A phenylalanine lies along one strand of this target, a bacterial nuclear transport factor 2 family protein, forming a hydrophobic patch with a nearby isoleucine and alanine. An 85-residue minibinder was placed against that patch and then varied. Every complex described here was modeled, and every binding outcome is a prediction rather than a measurement.

Target: MDPSNQGVKPKLDGLITEFFRAVSFETGGVPPYETIRDLFIERALLIKNVGTTPEISSVDEFIRPREALVRSGTLARFHEAEVSESTLIFGNVAHRFSAYTKSGTSSGIAFEARGMITTQFINTPAGWKMSAMA

Starting binder: MSEKTYSLKLRDENGGFEITLKLTKEQLKKVLKAFGKELKKEDLEKQSVELTESSEEIEKVLLKVLNFNLSALSPSPSSSVEVKQ

Folding the sequences together gives this model.
């Protein structure tokens, strides 16, 4: 009976699924990184905070280095998927805490990684979009 | 015929991240040396080693020793630190 949450969760699920699909590719493939731009607001932030200093990127700043790694053959395969999540929705904003897996081959080395991602979403006139991912 | 590989699992000391790499014996030995460790006989029998190090050291060692750029592979490695907007 609360219409504020009806249909919202599947839209957020779809954004996350599409993001992970867009960064994933098999050997010899070309990942469709350009499709990622439509999932985010223009001023969205992608943040990596594993080292001493946070690395904060725009969507284009995220995409370009990955395109270069794929073109050079350095990144030969990559797969990323969400394995579990917790999502909170309040009006026109939402927060998601996800467990992920990553796997692939880079510089001739096979790897597998796991961790957590936080994602922020906002509802816009163009629909739900991601505003930050960390 | 194919080279035997060993699993190196590296955990961030803050607990937010882990990565497993499949390495040759020589690569594993070089990485362990960079962390001040020695490859032991039991590690060879298990075909695996697990280490916990700072995220900064993991990134530096993997890049320097293996030419493996951890930073470029992750849009958002897991972290407990909130992002200021």

The binder's second strand paired with the target's backbone at A110, E112 and R114, while its side chains covered the phenylalanine, F111, and its neighbors I109 and A113. The binder's third helix and the following loop also reached target K48, V50 and T52. Each trial modified the current lead, initially this starting design.

## Trial 1: N67G+S76G

In the binder's loop, N67 hydrogen-bonded through its backbone to target S107, and S76 grazed target I47 and I117. Per the model, N67G+S76G probably left affinity about the same, and it was not kept. G67 retained the bond, which needs no side chain, and G76 made only glancing contacts. Binder S71 lost its hydrogen bond to target K48.

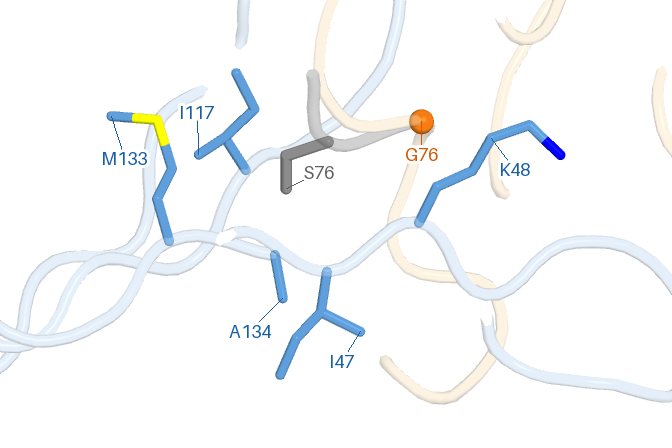
S76G, with the old residue in gray, the new in orange, and target I47, K48, I117, M133 and A134 in blue. Dashes in these pictures mark polar contacts in a single prediction; a bond that most other predictions lack is treated as absent in the text.

## Trial 2: L21D+F68W

Binder L21 and F68 both rested on target I109 and F111, with F68 also touching S106. For predicted binding, L21D+F68W was very harmful. No reliable pose emerged. A charge on the hydrophobic patch may have been costly, as may tryptophan's bulk.

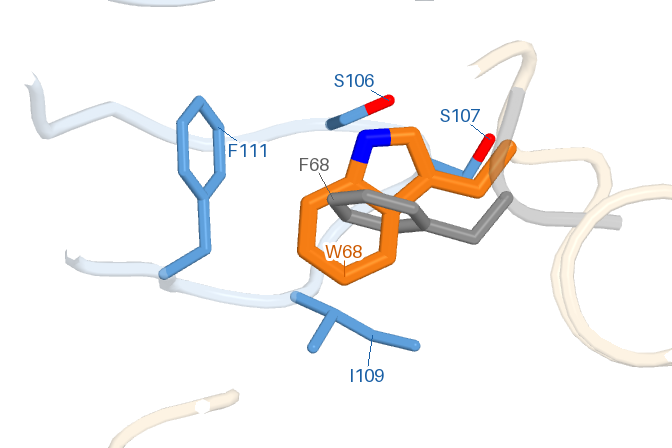
F68W beside target S106, S107, I109 and F111.

## Trial 3: I19G+L73W

Binder I19 covered target F111 and A113, while L73 met target S106 and F111. Carrying I19G+L73W, the binder was predicted to bind less well than the current lead. The pose moved, and W73 reached target F111 and A113, but G19 hardly made contact. Tryptophan apparently could not make up for the missing isoleucine.

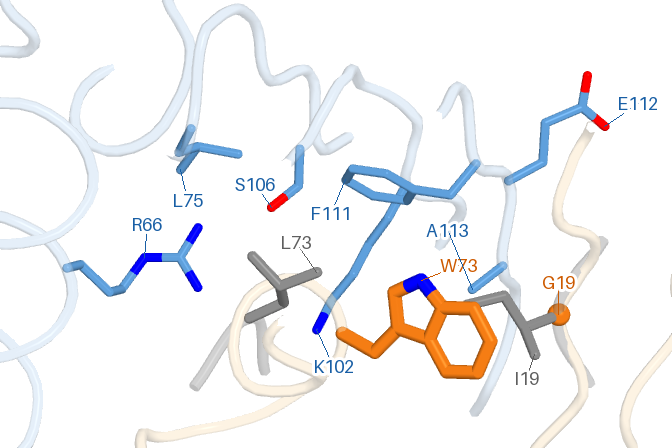
L73W and I19G near target K102, S106, F111 and A113.

## Trial 4: I19K+F68I

Binder I19 and F68 shared target F111 as a partner. Per the model, I19K+F68I probably lowered affinity sharply. In a shifted pose, K19 only brushed target E112 and A113, and I68 held just I109. Uncovering F111 was a likely cause.

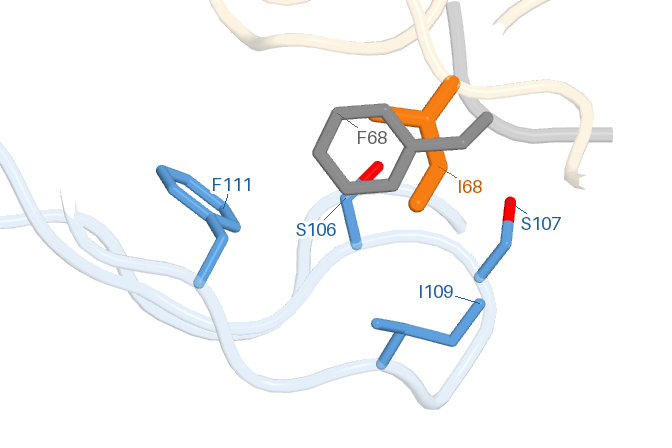
F68I with target S106, S107, I109 and F111.

## Trial 5: L66F+F68L+A72Y+S78T

Binder L66 and F68 touched target I109, A72 skimmed target R66 and L69, and S78 hydrogen-bonded to the backbone of target M116. For modeled binding, these substitutions were harmful. F66 stayed on I109, Y72 settled against target P65 and L69, and T78 traded its bond for contact with target I117 and T118. L68 no longer packed against target S106 or F111, which may have outweighed the additions.

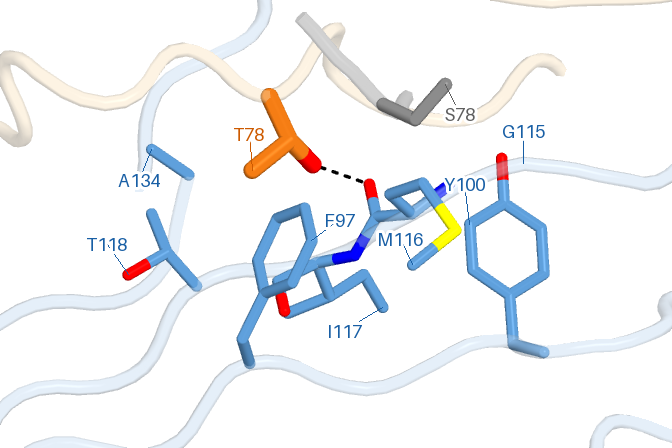
S78T among target Y100, M116, I117 and T118.

## Trial 6: L23R+L66F

Binder L23 and L66 both leaned on target I109. With L23R+L66F, predicted binding fell far below that of the current lead. Both replacements still touched I109, but binder K22 lost its backbone bond and packing with target A110, suggesting that this end of the strand pairing had loosened.

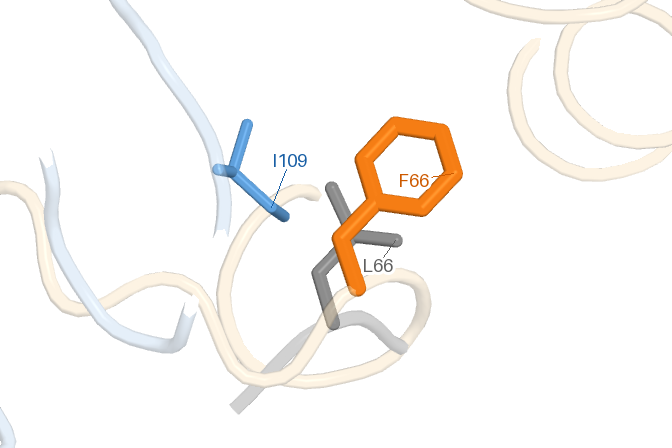
L66F next to target I109.

## Trial 7: L21Y+A72G

Binder L21 sat on target I109 and F111, while A72 lightly touched target R66 and L69. The model indicated that L21Y+A72G probably cut affinity greatly. Y21 kept both partners, but the pose changed, separating binder L73 from target F111 and binder N67 from target S107. Tyrosine may have fitted poorly, or glycine may have slackened the loop.

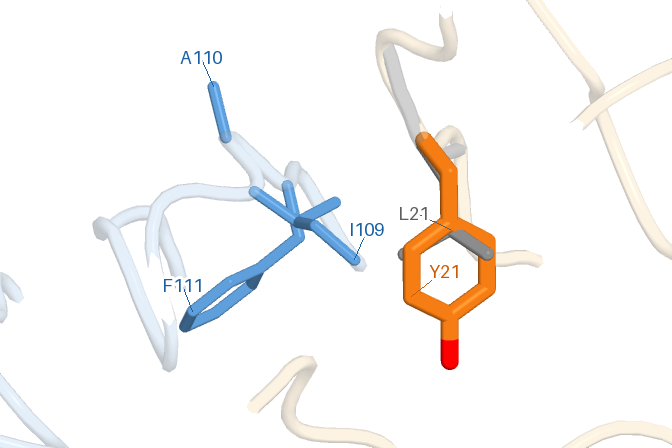
L21Y with target I109, A110 and F111.

## Trial 8: I19K+S76P

Binder I19 lay against target F111 and A113, and S76 scarcely reached target I47 and I117. For computed binding, I19K+S76P was severely damaging. P76 gained packing against target L46, I47 and F62, but K19 lost F111. As in trial 4, lysine seemed ill suited to the hydrophobic patch.

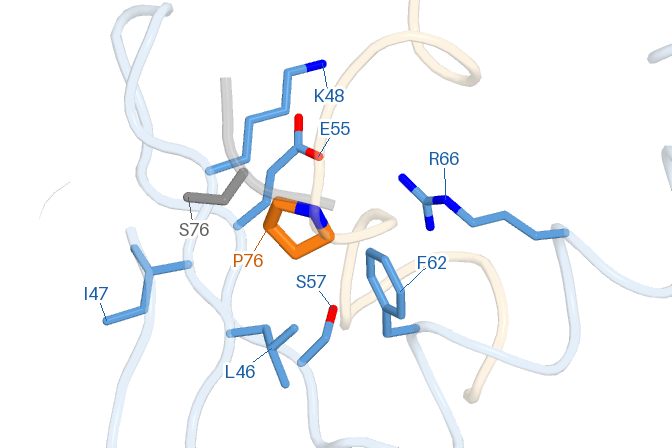
S76P near target L46, I47 and F62, with the old binder overlaid on the new pose.

## Trial 9: E59F+N67Q

Binder E59, in the third helix, formed a salt bridge with target K48, and N67 bonded to target S107. Carrying E59F+N67Q, the binder was essentially unchanged in predicted binding, so the current lead stayed. Q67 preserved the backbone bond, and F59 lay against target K48 and V50. That nonpolar contact perhaps offset the lost salt bridge.

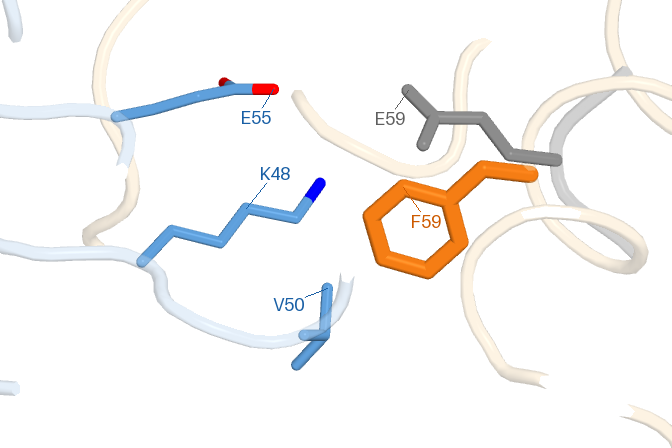
E59F beside target K48, V50 and E55.

## Trial 10: I19F+L73N

Binder I19 and L73 approached target F111 from the strand and the loop, respectively. According to the model, I19F+L73N probably reduced affinity. Binder F19 kept target F111 and A113, whereas N73 hydrogen-bonded to target S106 and left F111. The polar bond may have been a poor trade for leucine's packing.

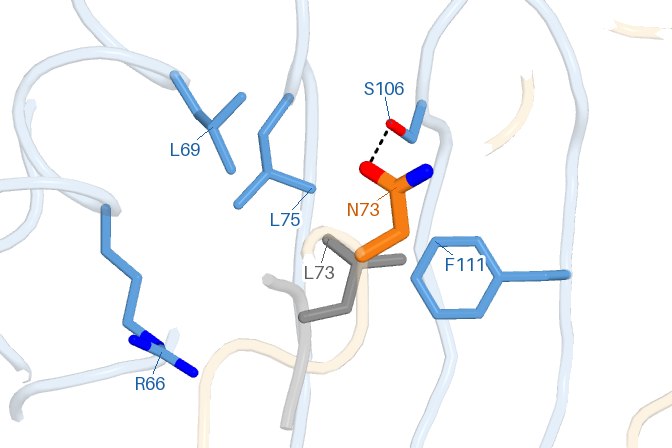
L73N among target R66, L69, L75, S106 and F111.

## Trial 11: T20R+L73K

Binder T20 paired with the backbone of target E112, and L73 contacted target S106 and F111. For binding, T20R+L73K was predicted to be harmful. R20 added a salt bridge to E112, but K73 merely grazed target R66 and L69, and binder L23 came off target I109. The lost hydrophobic contact plausibly mattered more than the new charge pair.

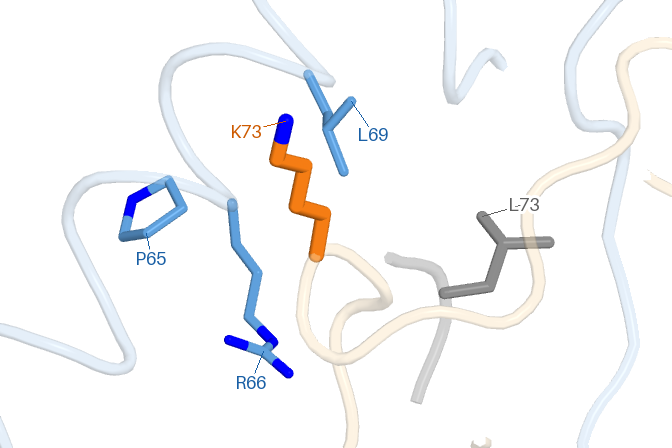
L73K near target P65, R66 and L69, with the old binder superimposed on the new pose.

## Trial 12: L21F+E59Q

Binder L21 covered target I109 and F111, while E59 paired with target K48. With L21F+E59Q, modeled binding was impaired relative to the current lead. F21 retained its partners, but binder F68 lost I109, possibly crowded by the new ring. Q59 also gave up the salt bridge without the packing that phenylalanine had supplied in trial 9.

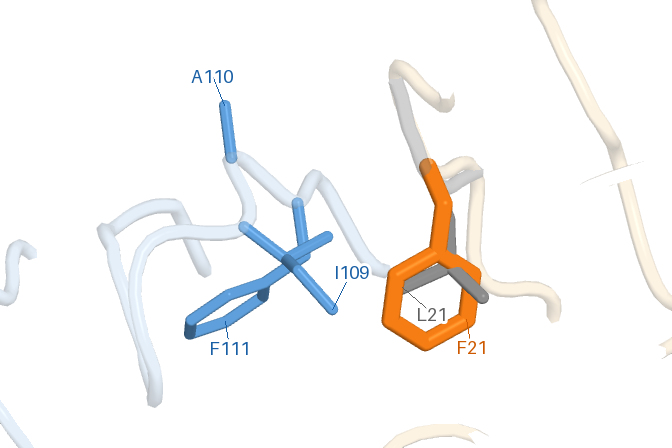
L21F against target I109, A110 and F111.

## Trial 13: S55A+S76G

Binder S55, in the third helix, touched target V50 and hydrogen-bonded to its backbone, while S76 brushed target I47 and I117. Per the model, S55A+S76G probably boosted affinity, and this design became the current lead. A55 stayed against V50 without the bond, and G76 hardly touched the target. Alanine favors helices and suits a nonpolar neighbor, which may explain the gain, although neither substitution was tested alone.

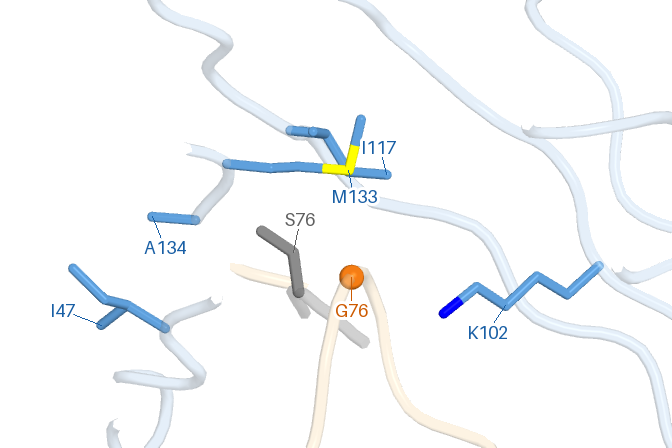
S76G with target I47, K102, I117, M133 and A134.

## Trial 14: K22R+V81K

Binder K22 paired with and rested on target A110, while V81, in the tail, had no lasting target contact. For predicted binding, K22R+V81K was beneficial, and both were carried forward. R22 kept the same contacts, and K81 remained unengaged. The pose shifted, bringing binder P75 onto target M133 and moving binder P77 from target L46 and M133 to E55 and S57. Contacts at the substituted positions did not explain the gain.

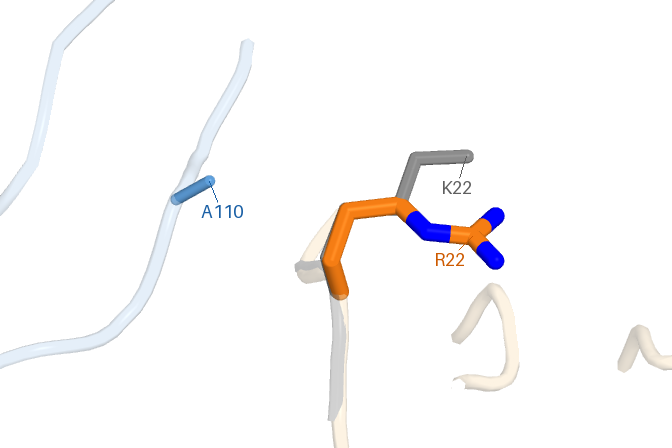
K22R beside target A110.

## Trial 15: R22K+V83K

Binder R22 now held target A110, and V83 had no consistent partner. Carrying R22K+V83K, the binder was expected to bind about as well as the current lead, which was retained. K22 made the same contacts, and K83 found no stable ones. Either basic residue seemed acceptable at position 22.

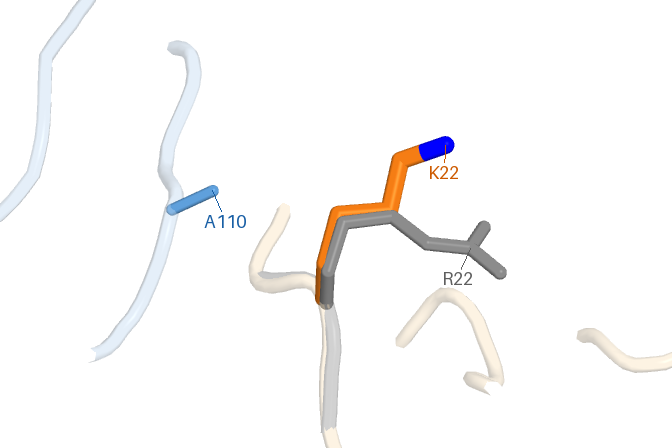
R22K beside target A110.

## Trial 16: L39F+E56D+S74Q+P75L

In the current lead, binder L39 made no regular target contact, E56 just reached target T52, and S74 skimmed target K48, F62, R66 and K102. Binder P75 touched target L46 and M133 and shared a backbone bond with K48. Per the model, the combined substitutions probably raised affinity, and all were kept.

D56 nestled against target G51 and hydrogen-bonded to the backbone and side chain of T52. Q74 met target K48, binder L75 spread across target K48, F62, M133 and A134, and F39 remained unengaged. The shorter acid's fit and leucine's broader packing were both plausible contributors.

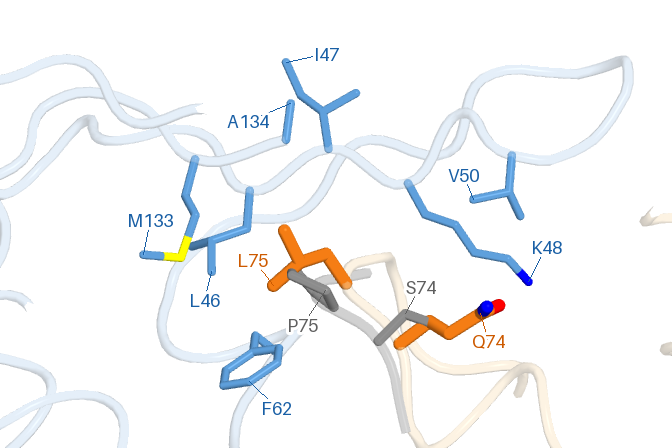
P75L and S74Q among target L46, K48, F62, M133 and A134.

## Trial 17: I19F+D56S

Binder I19 still covered target F111 and A113, and D56 engaged target G51 and T52. For computed binding, I19F+D56S was detrimental. Binder F19 kept its partners in an altered pose, but S56 lost stable contact. Releasing the target's loop may have caused the drop, though phenylalanine at 19 had also accompanied a decline in trial 10.

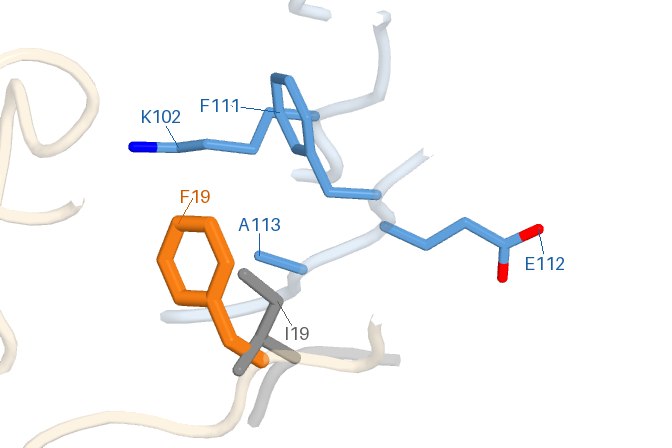
I19F near target K102, F111, E112 and A113.

## Trial 18: E18M+L21K+R22A+S78E

Along the binder's strand, E18 engaged target R114, L21 covered target I109 and F111, and R22 paired with target A110. Binder S78 touched target P65. With these substitutions, predicted binding was greatly impaired relative to the current lead. The strand slipped, so binder K21 paired with A110 and binder I19 with target E112. Salt bridges formed from K21 to E112 and from E78 to target K102, but apparently could not compensate for positions 19 and 21 leaving F111.

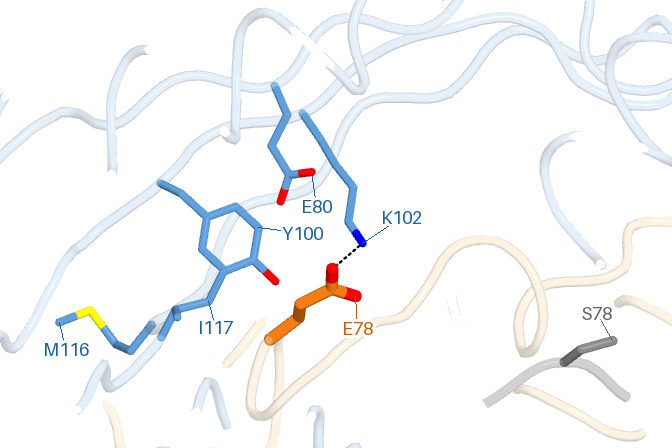
S78E near target E80, Y100 and K102, with the old binder laid over the new pose.

## What the predictions favor

The best design came from trial 16 and carried K22R+L39F+S55A+E56D+S74Q+P75L+S76G+V81K. It was predicted to bind far better than the start, with a confidently modeled interface.

Final binder: MSEKTYSLKLRDENGGFEITLRLTKEQLKKVLKAFGKEFKKEDLEKQSVELTESADEIEKVLLKVLNFNLSALQLGPSSSKEVKQ

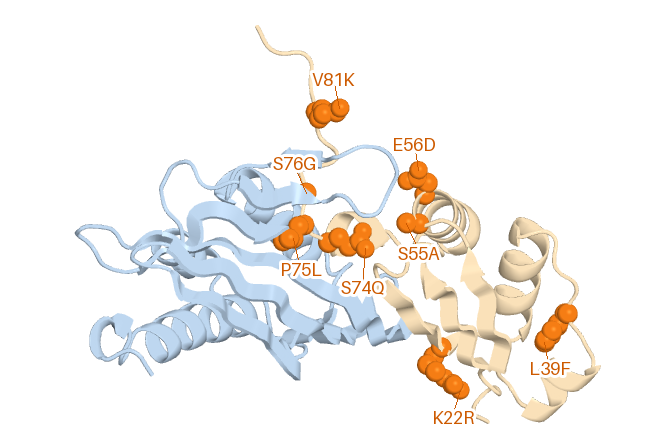
The final complex, with the target in pale blue, the binder in pale orange, and side chains that differ from the start as orange spheres.

The predictions favor a binder strand whose positions 18, 20 and 22 pair with target R114, E112 and A110, with E18 adding a salt bridge. Around target F111 and I109, they favor hydrophobic side chains of the original sizes: isoleucine at 19, leucine at 21, 23, 66 and 73, and phenylalanine at 68. Every trial that altered this group fared worse, although substitutions always came together, so individual blame is uncertain.

The predicted gains came outside that group. Favored designs had a small nonpolar residue at binder 55 against target V50, and the best added aspartate at 56 to bond with target T52, glutamine at 74 against target K48, and leucine at 75 to reach target F62, M133 and A134. Binder position 67, which bonds through its backbone, appeared tolerant, and 59 seemed to accept either an acid or an aromatic ring beside K48.

The predictions argue against placing charged or polar residues, glycine or larger rings on the hydrophobic patch, and against shrinking F68. They favor keeping F111 covered and the strands in register over adding salt bridges or outlying contacts at their expense.